Mutating a nanobody against a Microbacteriaceae toxin

The target is a Microbacteriaceae toxin, or possibly one domain of it: MEYTEAVALDWAESAEKHYPIADGVHAIQHKRFFLAGFDVDPETGEVVDLVIGPARDGQLLEVFVHRRSPRIVYIFHVLHFRPRTKSRAQAIIAARHDKEGNT

The starting nanobody, numbered sequentially along its chain, is: QVQLQESGGGLVQPGGSLRLSCAASGSIIGLYDMGWYRQAPGKQRELVAAISSGGSTDYADSVKGRFTISRDNAKNTVYLQMNSLKPEDTAVYYCTAFHTLELRQYWGQGTQVTVSS

The two are predicted to dock like this:
């Protein structure tokens, strides 16, 4: 499911801790980068996807979401794009390309 | 590292036109998503137009039909053609670039556009 085709958005109260939810929504709508399977929630087992995109003022944000049935995008983390998140995303991308190149 | 330098701003009457340029140096812009933001006095900075590395464009509703973003990868430059200018277009216009592999964003210093009779 592509995020631009989602039927509904929902979010955790904690997703509004650092930025208004409108900025998280803006980042998804204008995303610059998407990485499915970025992490897994250790308590629920839900897959975490990463969106990198701009707040309304152009500041890059990292947005963590769960994709839930039916076609719900659940936002639970909105924060400025951190160096640690960048490093993790790049490591995942590199590992996936190495695997594909060896098959 | 890319460096971005805007030019082409100035004073123009309502209904007039300006063309902004964003010259990039230090890196070839072919892998960058490029864009223009603007900030008016007392307002939050906002998206004006964006163009992906593949050439897809996106515009703020307030400028659709009046502004056109384009890129010339051979000249390492991005343009914003602004037609039918209105007083509400008065702002500092900033060029931005996002490197899709390095996951890094860069900003220019801005150029002033003033639309006044």

All structures and binding changes here are computed predictions, not laboratory measurements.

Q: In step 1, how does D to P at position 58 alter the predicted interaction?

A: It is greatly diminished. The binder's D58, in CDR2, hydrogen-bonds to target H30, while the proline variant has no reliable placement. Proline cannot make that side-chain bond, and its ring may also strain the local backbone.

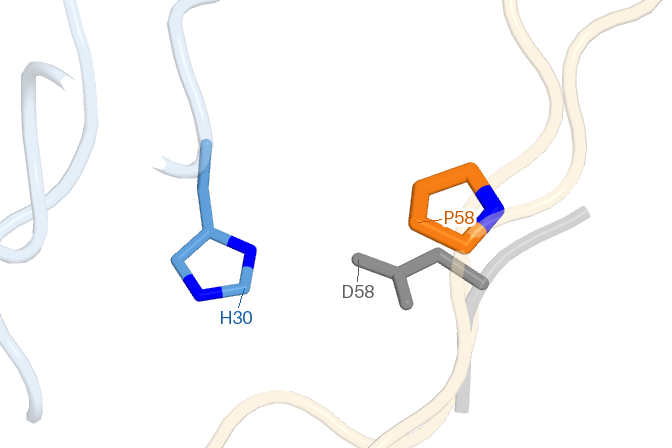
D to P at position 58 near target H30, with the old side chain gray, the new one orange and target residues blue. Only one of the repeated predictions is pictured each time, with dashes for its possible hydrogen bonds; only those that persist from model to model count as bonds in the text.

Q: What is the predicted binding verdict on step 2, R to L at position 104?

A: Unfavorable: much weaker binding. R104, in the binder's CDR3, only grazes target K86, yet leucine leaves the pose uncertain. So slight a contact explains little, though the site may prefer a polar side chain.

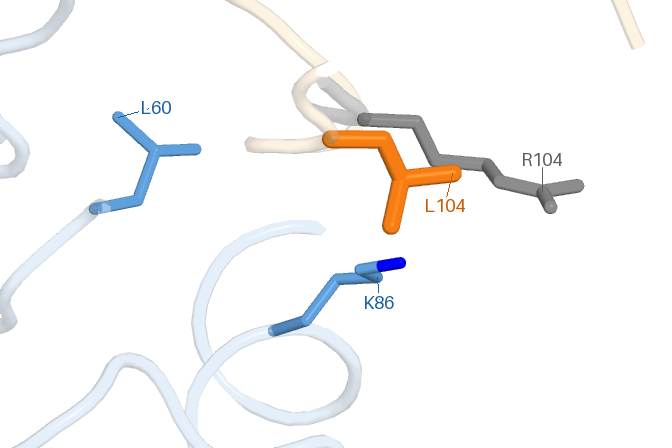
R to L at position 104, overlaid on the earlier pose, with target L60 and K86.

Q: Is step 3, D to G at position 33, a predicted gain, loss or neutral change?

A: Loss. The binder's D33, in CDR1, brushes target R32, and the glycine variant is not placed with confidence. Losing a negative charge near that arginine is a plausible cause.

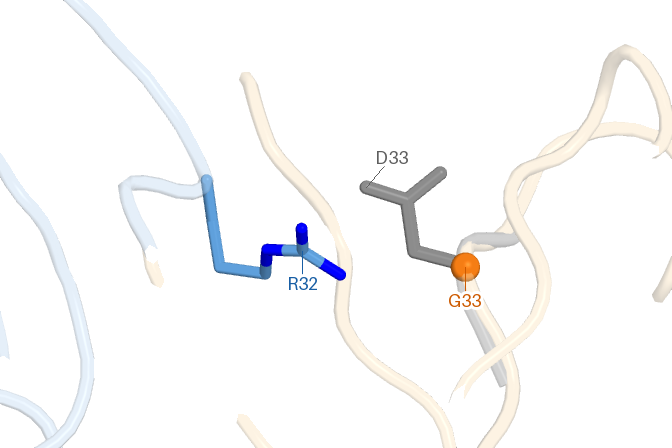
D to G at position 33, overlaid on the earlier pose, with target R32.

Q: How does step 4, L to G at position 103, compare with the running best?

A: It probably underperforms it by far. The binder's L103, in CDR3, rests against target F33 and F81. Glycine has no side chain to cover these aromatic rings, which likely explains why no dependable pose emerges.

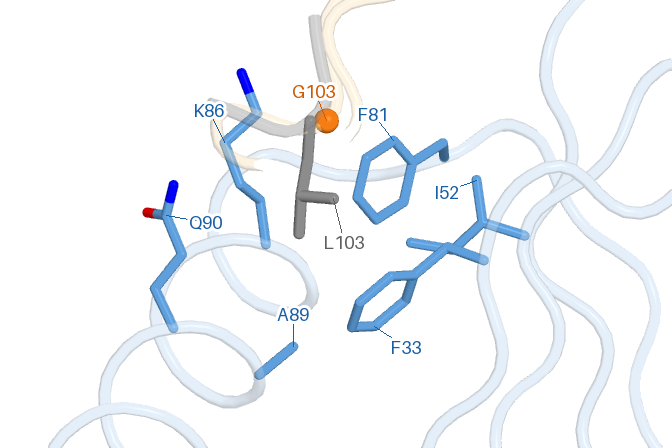
L to G at position 103, overlaid on the earlier pose, with target F33, F81 and their neighbors.

Q: True or false: step 5, L to M at position 103, costs the binder some predicted binding.

A: True, though less than glycine does. Methionine keeps the contacts with target F33 and F81 and also reaches Q90, so the contacts alone do not explain the loss. Its flexible, unbranched chain may fit less snugly than leucine.

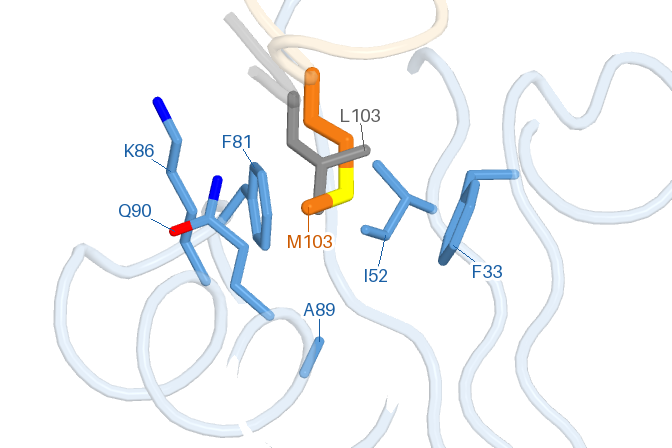
L to M at position 103, with target F33, F81, Q90 and their neighbors.

Q: Briefly, what does step 6, T to N at position 100, do to predicted binding?

A: Improves it, and this variant replaces the starting design as the running best. In the binder's CDR3, T100 skims target F33, and N100 skims both R32 and F33. These contacts are too faint to explain the gain, but asparagine might suit the loop's shape better.

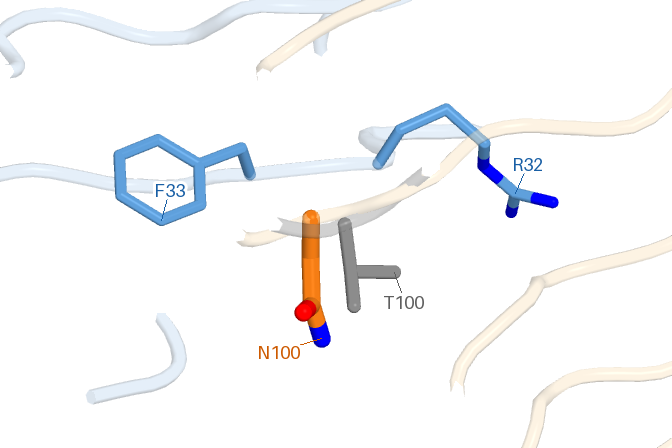
T to N at position 100, with target R32 and F33.

Q: In step 7, how does L to V at position 103 alter the predicted interaction?

A: It is sharply diminished. In the running best, L103 nestles among target F33, I52, F81, K86 and Q90, whereas the valine variant finds no convincing pose. Valine is hydrophobic too, but one carbon shorter, and probably cannot reach as far into this patch.

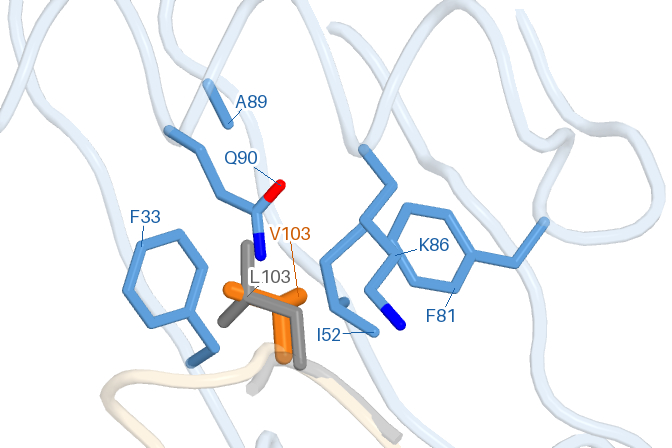
L to V at position 103, with target F33, I52, F81 and their neighbors.

Q: What is the predicted binding verdict on step 8, I to F at position 29?

A: Favorable: stronger binding, so F29 joins N100 in the running best. Neither side chain at this CDR1 position makes a consistent contact with the target. Any benefit is presumably indirect, perhaps through the way the loop sits against the rest of the nanobody.

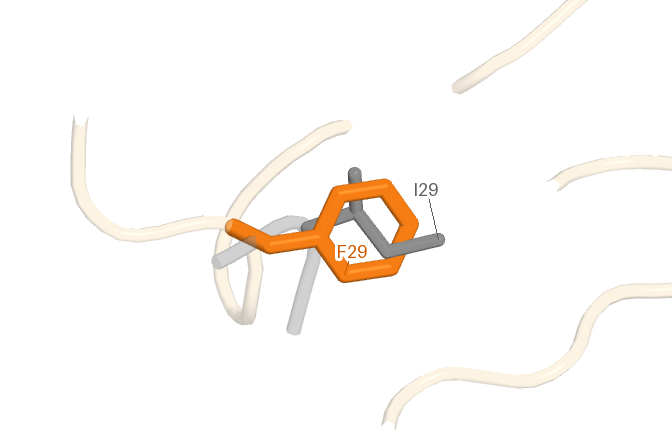
I to F at position 29, with no target residue close enough to draw.

Q: Is step 9, Q to N at position 105, a predicted gain, loss or neutral change?

A: A large loss. The binder's Q105, in CDR3, hydrogen-bonds to the backbone of target G58 and lies against L60. Asparagine loses the bond and only brushes both residues. It carries the same amide on a shorter stalk, so reach appears to matter.

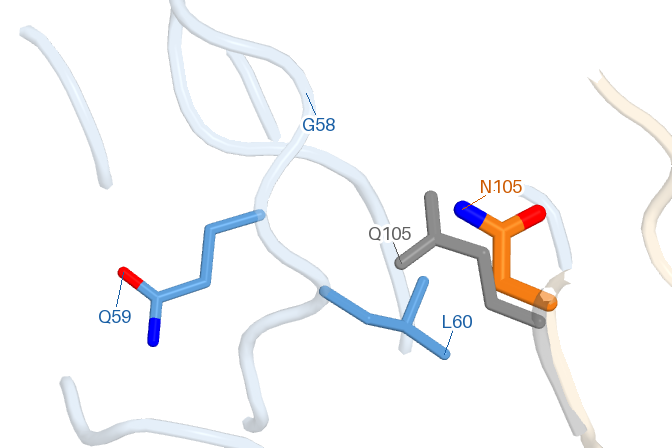
Q to N at position 105, with target G58, Q59 and L60.

Q: How does step 10, D to L at position 58 with Q to T at position 105, compare with the running best?

A: It probably falls far short, and its pose is unresolved. Leucine cannot reproduce the hydrogen bond to target H30, and threonine is likely too short to reach the backbone of target G58. Either mutation could be responsible.

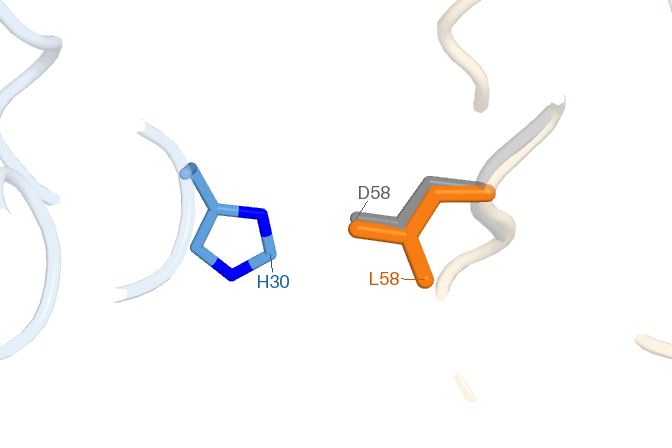
D to L at position 58, overlaid on the earlier pose, with target H30.

Q: True or false: step 11, F to Q at position 98 with N to P at position 100, costs predicted binding.

A: True, a great deal, and no trustworthy pose remains. The binder's F98, in CDR3, spreads across target R32, F33, I52 and L60, while N100 just grazes F33. Glutamine puts a polar group on a mostly hydrophobic surface and proline may distort the loop, but their effects cannot be separated.

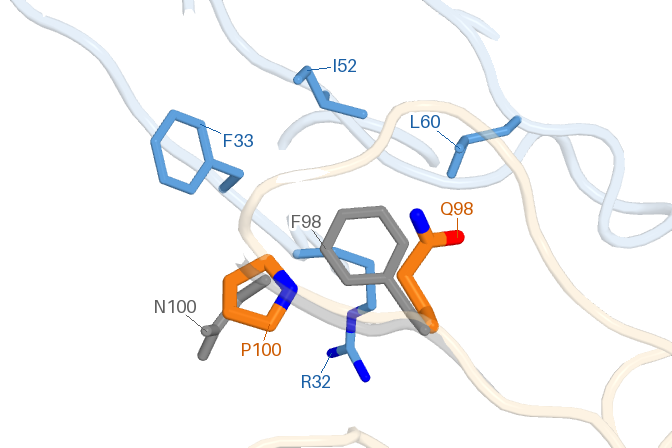
F to Q at position 98 and N to P at position 100, overlaid on the earlier pose, with target R32, F33, I52 and L60.

Q: Briefly, what does step 12, D to W at position 33 with L to Y at position 103, do to predicted binding?

A: Impairs it severely, leaving the placement in doubt. In the running best, the binder's D33 lies against target R32 and forms a salt bridge with it, which tryptophan cannot do. Tyrosine may also be too bulky for leucine's place among target F33, I52, F81 and K86.

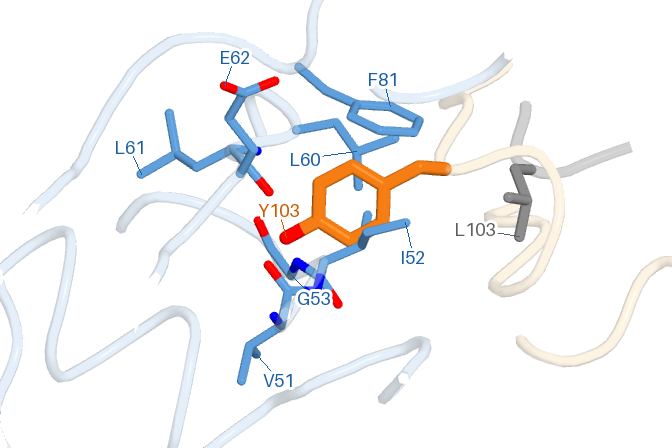
L to Y at position 103, overlaid on the earlier pose, with target I52, L60, F81 and nearby residues.

Q: In step 13, how does D to M at position 33 with E to L at position 102 alter the predicted interaction?

A: It is greatly diminished, and the binder adopts a different pose. Its residue 33 trades the salt bridge with target R32 for contact with V7, and the backbone of CDR3 residue 102 hydrogen-bonds to target Q29 instead of Q90. Removing two negative charges may disfavor the original site, though neither mutation is isolated.

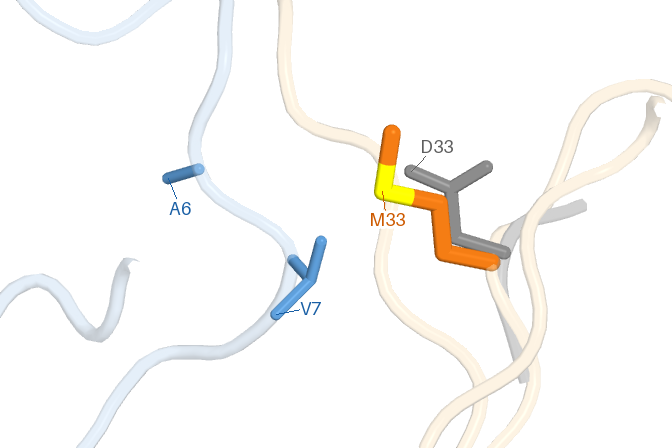
D to M at position 33, with the old binder overlaid on the new pose, near target A6 and V7.

Q: What is the predicted binding verdict on step 14, F to V at position 98 with N to I at position 100?

A: Unfavorable: much weaker binding, with no settled pose. Valine probably cannot span target R32, F33, I52 and L60 as the phenyl ring does. Isoleucine, branched next to the backbone, could also disturb the loop near target F33.

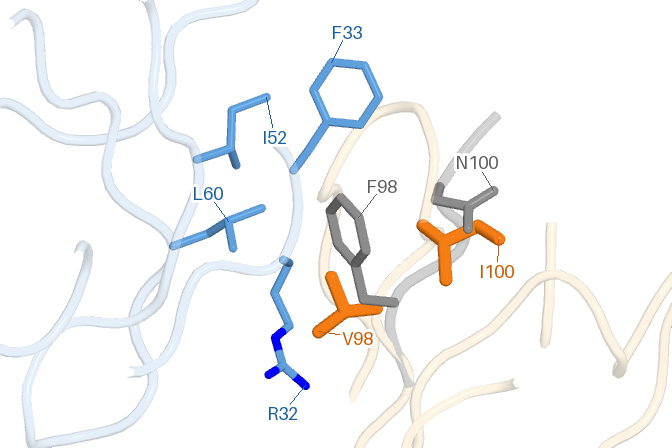
F to V at position 98 and N to I at position 100, overlaid on the earlier pose, with target R32, F33, I52 and L60.

Q: Is step 15, F to Y at position 98 with L to V at position 103, a predicted gain, loss or neutral change?

A: A large loss, without a credible pose. The binder's F98 and L103 share target F33 and I52, so both mutations alter one hydrophobic cluster. Valine alone is already very costly in step 7, so this says little about tyrosine's added hydroxyl.

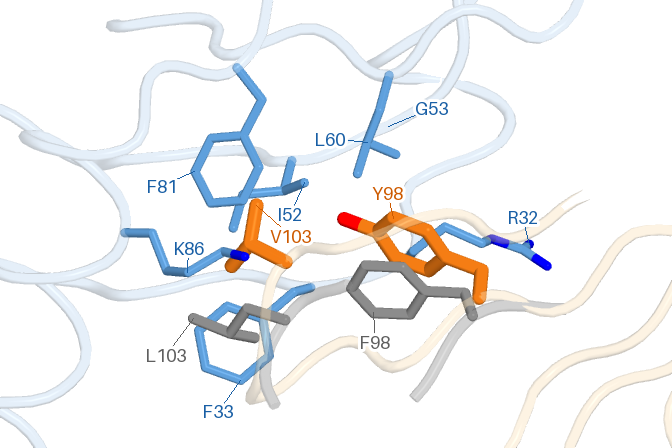
F to Y at position 98 and L to V at position 103, overlaid on the earlier pose, with target F33, I52, F81 and their neighbors.

Q: How does step 16, D to H at position 58 with R to Q at position 104, compare with the running best?

A: It probably outperforms it, and both mutations are carried forward. The binder's H58 leans against target H30 where aspartate makes a hydrogen bond, so that bond appears dispensable. Q104 hydrogen-bonds to target K86, which arginine only grazes, and removes a positive charge beside that lysine. Either change or both could supply the gain.

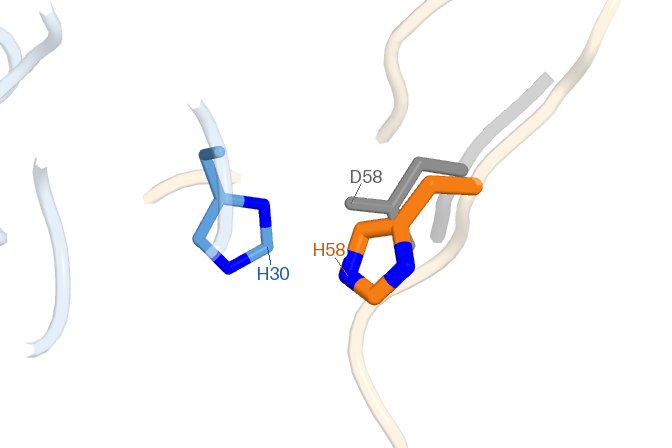
D to H at position 58, with target H30.

Q: True or false: step 17, L to G at position 103 with Q to E at position 104, costs predicted binding.

A: True, the loss is large and the pose is unclear. Glycine gives up leucine's contacts with target F33, I52, F81 and K86, a mutation already very damaging in step 4. Glutamate could in principle replace the hydrogen bond to K86 with a salt bridge, but it brings no rescue here.

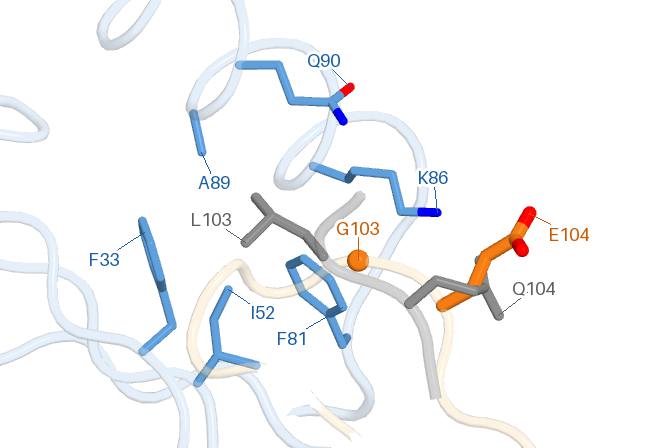
L to G at position 103 and Q to E at position 104, overlaid on the earlier pose, with target F33, F81, K86 and their neighbors.

Q: Briefly, what does step 18, F to M at position 98 with L to N at position 103, do to predicted binding?

A: Impairs it badly, and the binder cannot be placed reliably. Methionine lacks the flat ring that covers target R32, F33, I52 and L60, and asparagine brings a polar amide to the patch around F81. Both plausibly weaken the hydrophobic cluster, in unknown proportions.

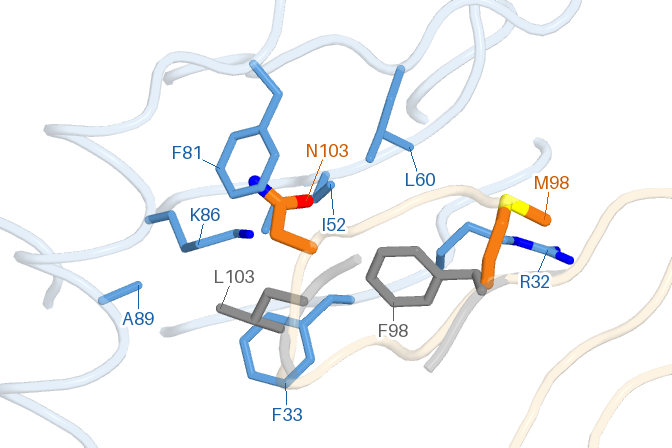
F to M at position 98 and L to N at position 103, overlaid on the earlier pose, with target F33, I52, L60, F81 and their neighbors.

Q: In step 19, how does L to V at position 103 alter the predicted interaction now that the binder carries H58 and Q104?

A: It is greatly diminished, as in step 7. Leucine touches target F33, I52, F81 and K86, while valine again yields no firm pose. The newer residues apparently cannot make up for the shorter side chain.

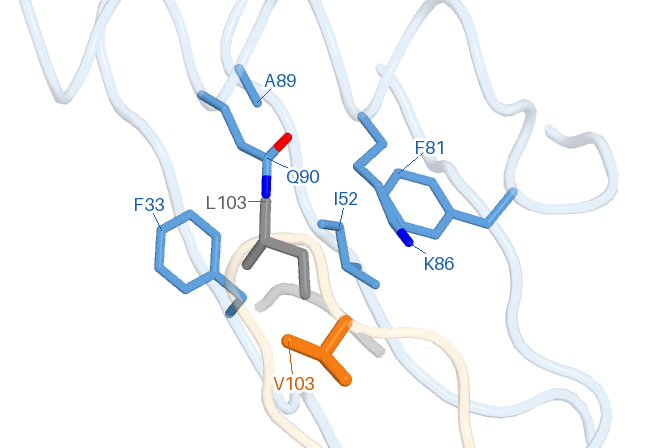
L to V at position 103, with target F33, I52, F81, K86, A89 and Q90.

The overall best is the step 16 design, with I to F at position 29, D to H at position 58, T to N at position 100 and R to Q at position 104. Its interface is modelled with confidence, and it is predicted to bind far better than the start.

Its sequence is: QVQLQESGGGLVQPGGSLRLSCAASGSIFGLYDMGWYRQAPGKQRELVAAISSGGSTHYADSVKGRFTISRDNAKNTVYLQMNSLKPEDTAVYYCTAFHNLELQQYWGQGTQVTVSS

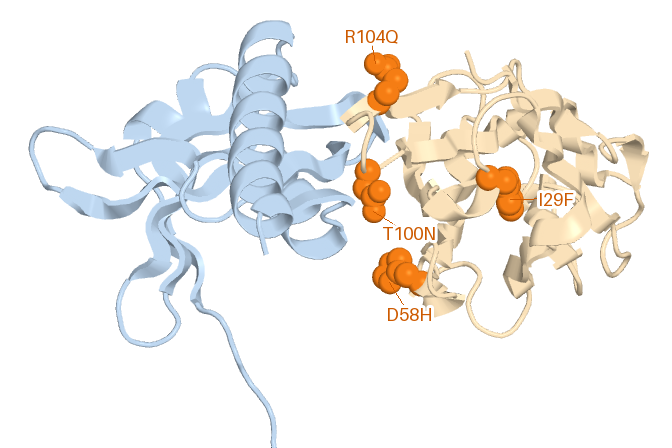
The whole final complex, with the target pale blue, the binder pale orange and the side chains that differ from the start as orange spheres.

Against this target, the predictions favor a hydrophobic pair in CDR3: F98 over target R32, F33, I52 and L60, and L103 against target F33, I52, F81 and K86. Leucine beats every replacement tried at 103, while the case for phenylalanine at 98 rests on double mutations.

Around that pair, they favor glutamine at binder position 105, long enough to reach the backbone of target G58, and aspartate at 33 beside target R32. Histidine at 58 against target H30 and glutamine at 104 bonded to target K86 are supported as a combination. N100 and F29 help despite little or no contact. The backbone of the binder's E102 bonds to target Q90, and framework residues Y37, Q44, R45 and W107, never mutated here, cover target D57 and G58.

The predictions argue against shrinking or lengthening the binder's L103, shortening Q105, removing the acid at 33, and placing proline at 58 or leucine at 104.